# A minibinder against the bacterial protein Gll1679

Target, Gll1679: MSSFVLDCSIAICWCIEDEATPQTDALLERLRDEGAIVPPLWYFELGNVLLQAERRGRLNAAQVSARLGLIAELPISSDEGRAARALHETLLLARGEKLTLYDAAYLELAMRRALPIATKDSALRAAALRVGVDVLPP

Starting binder, 73 residues: SNAVTLFLLKLMMEVFQIKVKRRYPGDTSKELKQYALDHKDEFYDFAMSVLKKHGLTAGDDFDDLLNEVYSEL

This is the structural model for those sequences.
Amino acid sequence: MSSFVLDCSIAICWCIEDEATPQTDALLERLRDEGAIVPPLWYFELGNVLLQAERRGRLNAAQVSARLGLIAELPISSDEGRAARALHETLLLARGEKLTLYDAAYLELAMRRALPIATKDSALRAAALRVGVDVLPP
Amino acid sequence: SNAVTLFLLKLMMEVFQIKVKRRYPGDTSKELKQYALDHKDEFYDFAMSVLKKHGLTAGDDFDDLLNEVYSEL
């Protein structure tokens, strides 16, 4: 069971110290207790952020590996098998709300599942509010 | 660095509490945190197993970093 849609921008706060806030720490606790759901692209986005942190020298390869292993233990569900069926709705949402296709995928999922969305991205937060999706942290 | 290691330990603590919750599904967040404080030997073993699995080693300040994690629970 999942209680919110998890944008990669929040998960970054759990992997990289400079991004952490008391509000994002509280969301990790909520995730532990209630679970979250993500579109499949989420894994590639998180992997890319960790890879860039490695390339910039903030983490070595072992530290990236440890973070990925620990993230895999978190109660995060993937919205598998839905990408093709949601593509049309996602594209319409991206156009209408002036989002990237990737951001629209998160918002489409939140709308379809009737769940709040956890994100730090200002454009995604604003779009969520416009379409009646609650945003975390508030 | 110590900051990088501390943050990894904080994430390990969250995963540890998830594993405890699987054993005790009725536990509240407060009870999970108390379990970790009462079973520091179990968390230590978990943390060392993660480090070993990923080719990391405990640094000189490891015990101090563990104590910092416990103090934030």

The site is largely helical. On the target, A66, L70 and nearby L74 offer nonpolar surface, with charged R67 and E73 alongside. Another stretch presents L28, E29, R32 and D33, and a third includes W14, C15 and E17. The binder lays helix 1 across these surfaces, supported by helices 2 and 3 and its loops.

All structures and outcomes here are model predictions, and none has been checked by experiment. Each design is compared with the baseline, the best design up to that point, which is initially the starting binder.

## The loop near target A62

G55N makes no appreciable difference to the calculation. The binder's G55 only grazes target A62, and asparagine does the same. The added amide finds no partner on the target, and the substitution is not kept.

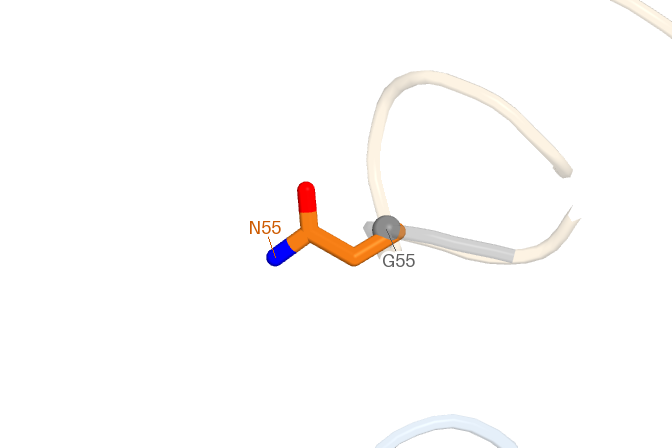
Binder G55N, with the old side chain gray and the new one orange; target residues, blue in the close-ups, are too distant to be drawn here. Here and below, any dashes link polar atoms that lie close in one sampled model; the text follows the consensus of the predictions, so the two can differ.

## Helix 1 between target L70 and R32

V15Y is strongly disfavored by the calculation. The binder's V15 rests against target L70 and E73, whereas the tyrosine design cannot be placed reliably, so its contacts are unknown. A large ring may simply not fit where the compact valine sits. Valine stays.

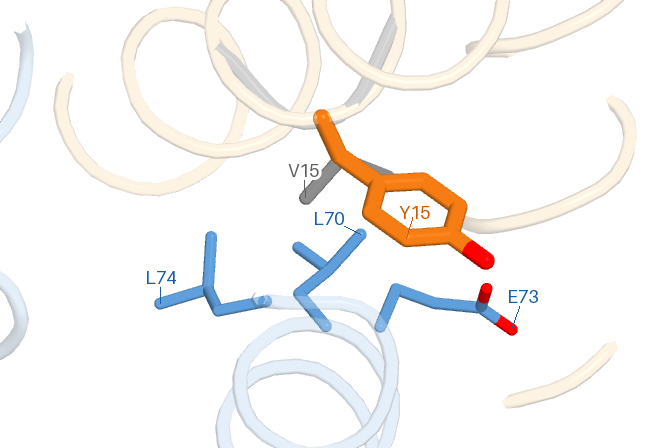
Binder V15Y, overlaid on the baseline pose, with target L70, E73 and L74.

With Q17A, predicted affinity is essentially unchanged. The binder's Q17 hydrogen-bonds to target R32 and lies against it; alanine keeps the contact without the bond. The salt bridge from binder R22 to target E73 also disappears. Neither polar interaction seems essential here, but the design offers no advantage and is set aside.

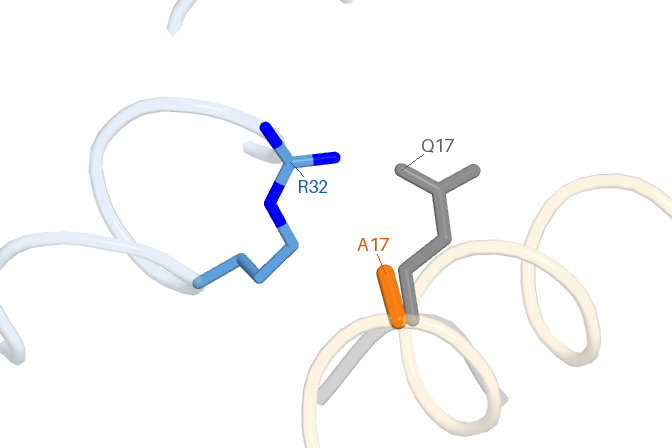
Binder Q17A beside target R32.

Together, E14K and L32N leave the modelled interface about as good as before. The binder's E14 touches target L28 and forms a salt bridge with target R32, while lysine retains only the L28 contact. In helix 2, binder L32 leans on target R32, which asparagine scarcely reaches. Tolerance of a charge reversal suggests that the salt bridge contributes little overall, although the paired substitutions could mask each other. Neither is kept.

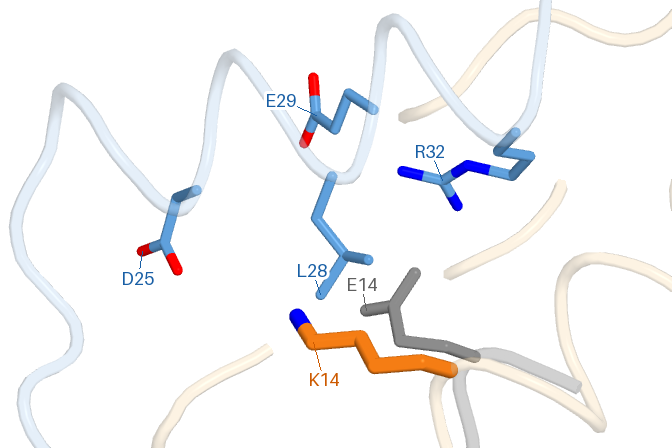
Binder E14K with target D25, L28, E29 and R32.

## The surface around target A66 and L70

The modelled interface deteriorates with L8N and L56F. The binder's L8, in helix 1, covers target A66, R67 and L70, but asparagine only brushes R67. At loop position 56, phenylalanine extends leucine's contact with target A62 to Q63 and A66.

Elsewhere, binder K21 gains a hydrogen bond to the backbone of target D33, binder V4 loses its backbone hydrogen bond to target R67, and binder F7 leaves target A20. Lost nonpolar cover or an awkward ring could be responsible, but the two cannot be separated, and both substitutions are dropped.

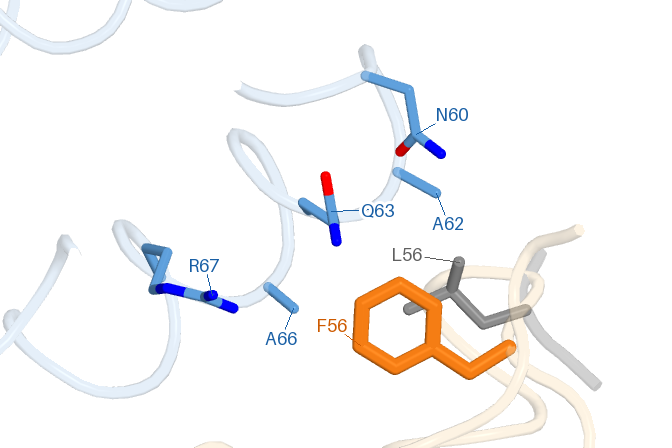
Binder L56F with target N60, A62, Q63, A66 and R67.

L11M is expected to reduce affinity. The binder's L11 sits against target L70, and the longer methionine reaches W14 and I71 as well. However, binder V50 loses touch with target L70, and the bridge from binder R22 to target E73 is lost. Methionine may gain its reach by disturbing the surrounding fit, so leucine is retained.

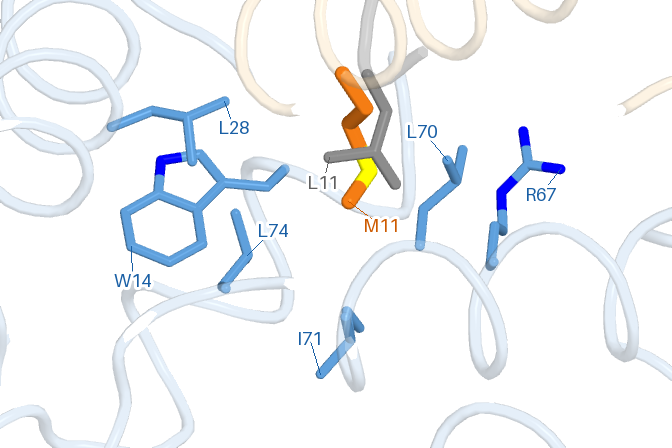
Binder L11M among target W14, L28, R67, L70, I71 and L74.

## Helix 1 near target E73 and P75

The calculation favors I18T. The binder's I18 presses against target R32, L74 and P75, while threonine makes only light contact with these and with E73. Meanwhile, binder V15 gains contact with target L74. A smaller, more polar side chain may let the helix settle more closely, showing that a residue can help by making room for a neighbor. I18T joins the baseline.

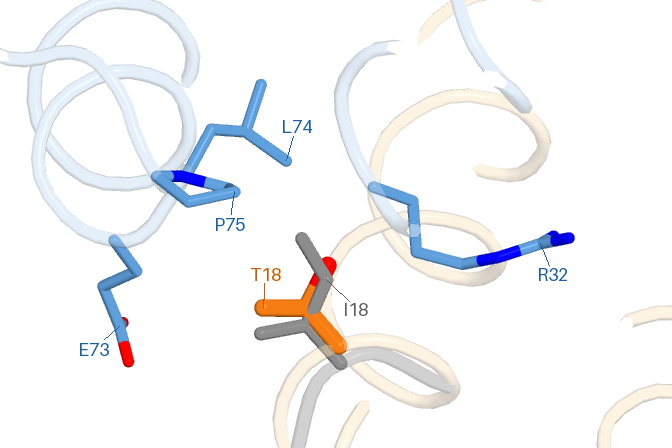
Binder I18T with target R32, E73, L74 and P75.

K19E is expected to reduce affinity sharply. The binder's K19 forms a salt bridge with target E73, and the glutamate design yields no dependable binding geometry. Repulsion between the acids could contribute in this setting, but there are no reliable contacts to confirm it. Lysine stays.

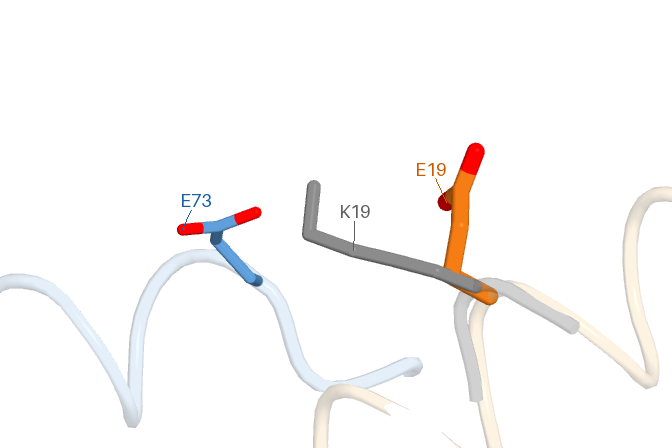
Binder K19E, superimposed on the baseline pose, beside target E73.

V15S also fares far worse than the baseline in the calculation. The binder's V15 now nestles against target L70, E73 and L74; with serine, the model finds no convincing placement. A small hydroxyl side chain would cover those leucines poorly. Together with the tyrosine result, this suggests that both size and nonpolar character matter, and valine is kept.

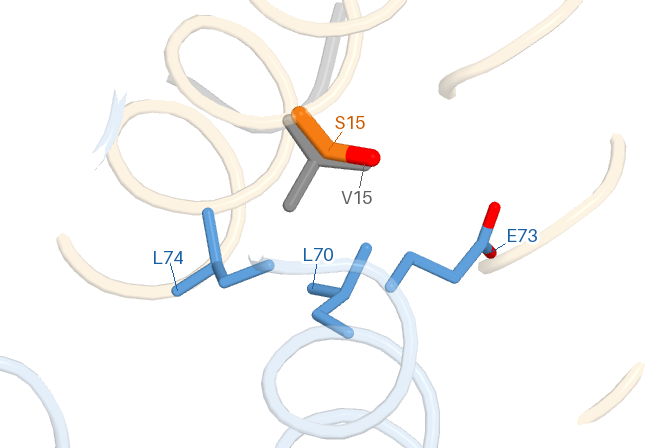
Binder V15S, laid over the baseline pose, with target L70, E73 and L74.

## The start of helix 1 near target E17

F7M improves the modelled interface. In the current baseline, the binder's F7 touches target I16, E17, D18 and A20. Methionine keeps E17 and A20 and reaches W14, while binder L11 gains contact with target L28. A slimmer nonpolar side chain may suit this uneven, partly acidic surface better than a rigid ring. F7M is carried forward alongside I18T.

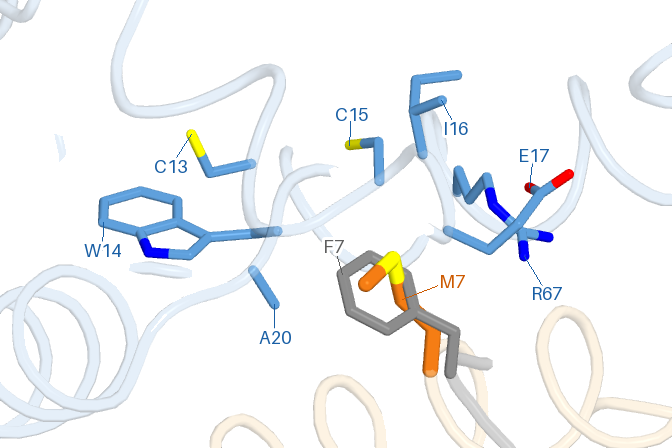
Binder F7M with target C13, W14, C15, I16, E17, A20 and R67.

## The charged patch around target E29

Predicted affinity falls with K33N. In helix 2, the binder's K33 forms a salt bridge with target E29, whereas the short, neutral asparagine merely skims target R32. Binder K21 and S29 gain a contact and a hydrogen bond, respectively, with target D33, but these apparently do not compensate. Lysine's reach and charge seem useful, and it stays.

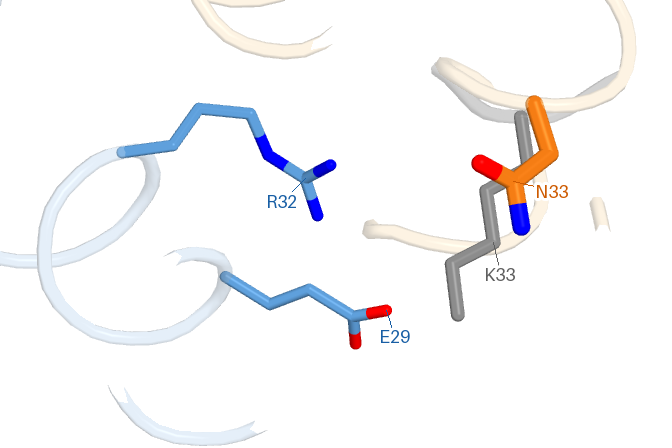
Binder K33N with target E29 and R32.

E14M is expected to enhance affinity. The binder's E14 touches target L28 and bridges to R32, but it also lies close to the like charge of target E29. Methionine lies along all three. Binder K21 gains contact with target D33, while binder L11 and Q17 lose their packing against target L28 and R32, respectively.

Removing repulsion while covering the nonpolar parts of these side chains plausibly outweighs the lost salt bridge. The earlier lysine, tested with L32N, brought no gain and would have had its own like-charged neighbor in target R32. E14M enters the baseline.

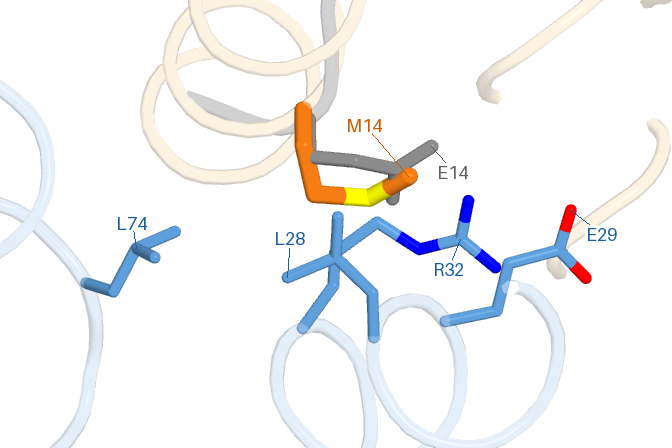
Binder E14M with target L28, E29, R32 and L74.

## The contacts around target E73

The calculation is largely indifferent to K19L. Leucine gives up the salt bridge from binder K19 to target E73 and hardly contacts that residue. Binder R22 forms a bridge to it instead, which may explain the tolerance. The baseline keeps lysine.

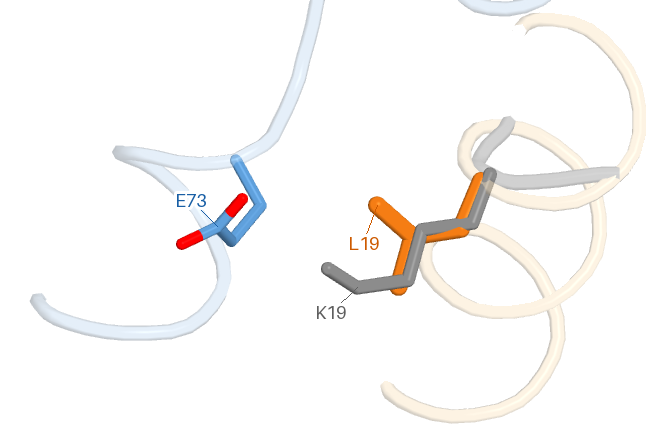
Binder K19L beside target E73.

With V15Q, the modelled interface deteriorates severely. Glutamine retains binder V15's contacts with target L70 and E73 but loses L74. The bridge from binder K19 to target E73 also goes, although binder L8 gains contact with target L70. Like tyrosine and serine, glutamine puts a polar group where a compact hydrocarbon appears to be needed. Valine remains.

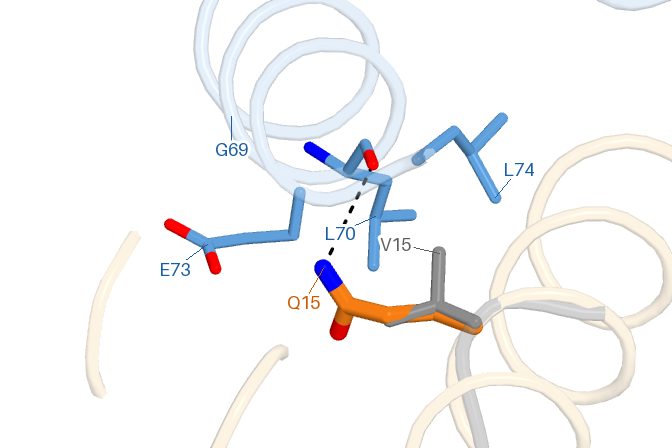
Binder V15Q with target G69, L70, E73 and L74.

## The flanks of the interface

Combining L8A and K21H has little net effect on predicted affinity. The binder's L8 contacts target A66 and R67, while alanine only grazes R67 and L70. Histidine preserves binder K21's contact with target D33.

The binder's N-terminus rearranges: the S1 backbone and N2 hydrogen-bond to target N60, and T5 to target E17. Binder V4 loses its backbone bond to target R67, and binder L11 its contact there. These gains and losses may balance, and neither substitution is adopted.

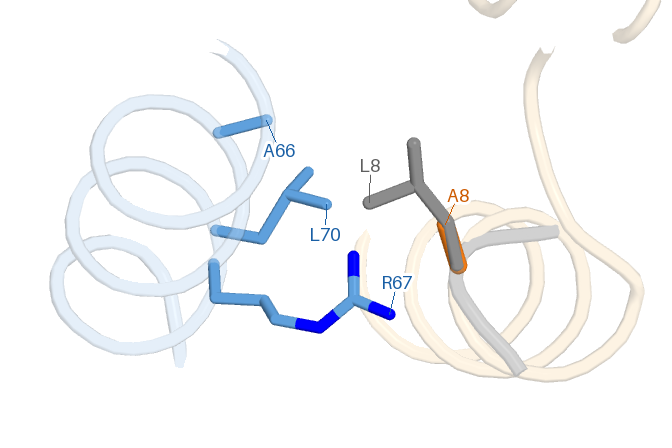
Binder L8A with target A66, R67 and L70.

K19E with L56I is neither favored nor disfavored by the calculation. Glutamate replaces binder K19's salt bridge with a like charge near target E73. At binder position 56, isoleucine keeps leucine's contact with target A62 but loses Q63.

K19E alone was far worse on an earlier baseline, so its cost evidently depends on context. The contacts do not reveal whether L56I or the intervening F7M and E14M account for the difference. The baseline is unchanged.

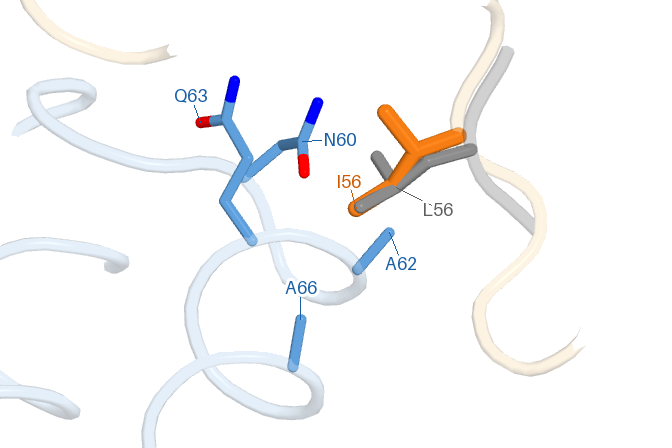
Binder L56I with target N60, A62, Q63 and A66.

Q17F is disfavored by the calculation. Phenylalanine rests against target R32 in place of binder Q17's hydrogen bond, and binder R22 loses a hydrogen bond to the backbone of target E73. Since alanine was tolerated without bonding to R32, the ring's bulk is the likelier problem. Glutamine stays.

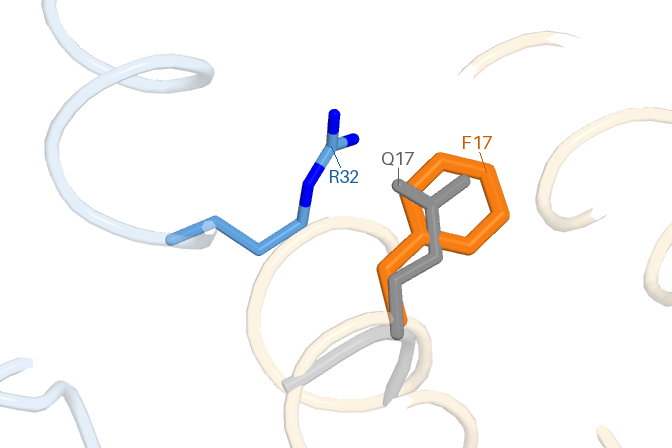
Binder Q17F beside target R32.

## Helix 1 against target R67

The modelled interface improves with M7V and L8E. The binder's M7 contacts target W14, E17 and A20, while valine touches C15, E17 and R67. At binder position 8, glutamate gives up leucine's contact with target A66 but stays against R67 and adds a salt bridge to it.

The binder's S1 backbone and N2 gain hydrogen bonds to target N60, and T5 gains one to target R67. Binder V4 loses its backbone bond to R67, and binder L11 loses contact with target I71. Charge pairing beside a compact neighbor is a plausible explanation, but neither substitution can be credited alone. Both are kept.

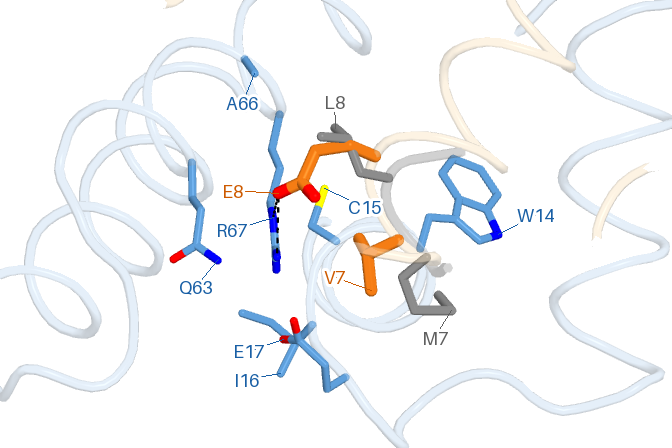
Binder M7V and L8E with target W14, C15, I16, E17, Q63, A66 and R67.

## What Gll1679 asks of a binder

This last design is the best overall, carrying F7V, L8E, E14M and I18T relative to the start. The calculation favors it by a wide margin over the starting binder, and its interface is predicted with confidence.

Final binder: SNAVTLVELKLMMMVFQTKVKRRYPGDTSKELKQYALDHKDEFYDFAMSVLKKHGLTAGDDFDDLLNEVYSEL

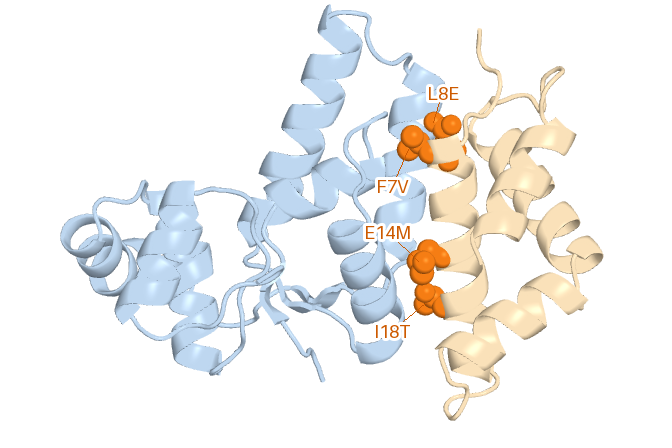
The final complex, with the target pale blue, the binder pale orange and the side chains that differ from the start as orange spheres.

The predictions favor a nonpolar center over target L70 and L74. Binder V15 is the most consistently sensitive position tested and appears to need a compact, nonpolar side chain. Leucine is preferred to methionine at binder position 11. Binder M12 and V50 also cover target L70, although neither was varied.

Around this center, the calculation prefers methionine at binder position 14, across target L28, E29 and R32, and the modest threonine at 18, near target P75. It favors lysine at binder position 33, opposite target E29, and the combination of binder V7 and E8 against target R67. Binder K19 complements target E73 but is replaceable in some settings.

The predictions argue against bulky or polar residues at binder position 15, a large ring at 17 and a short, neutral residue at 33. An acid at binder position 19 is a risk that depends on the rest of the sequence. Throughout, the favored side chains seem to be those that suit the local charge and leave their neighbors room to fit, even when an individual contact is given up.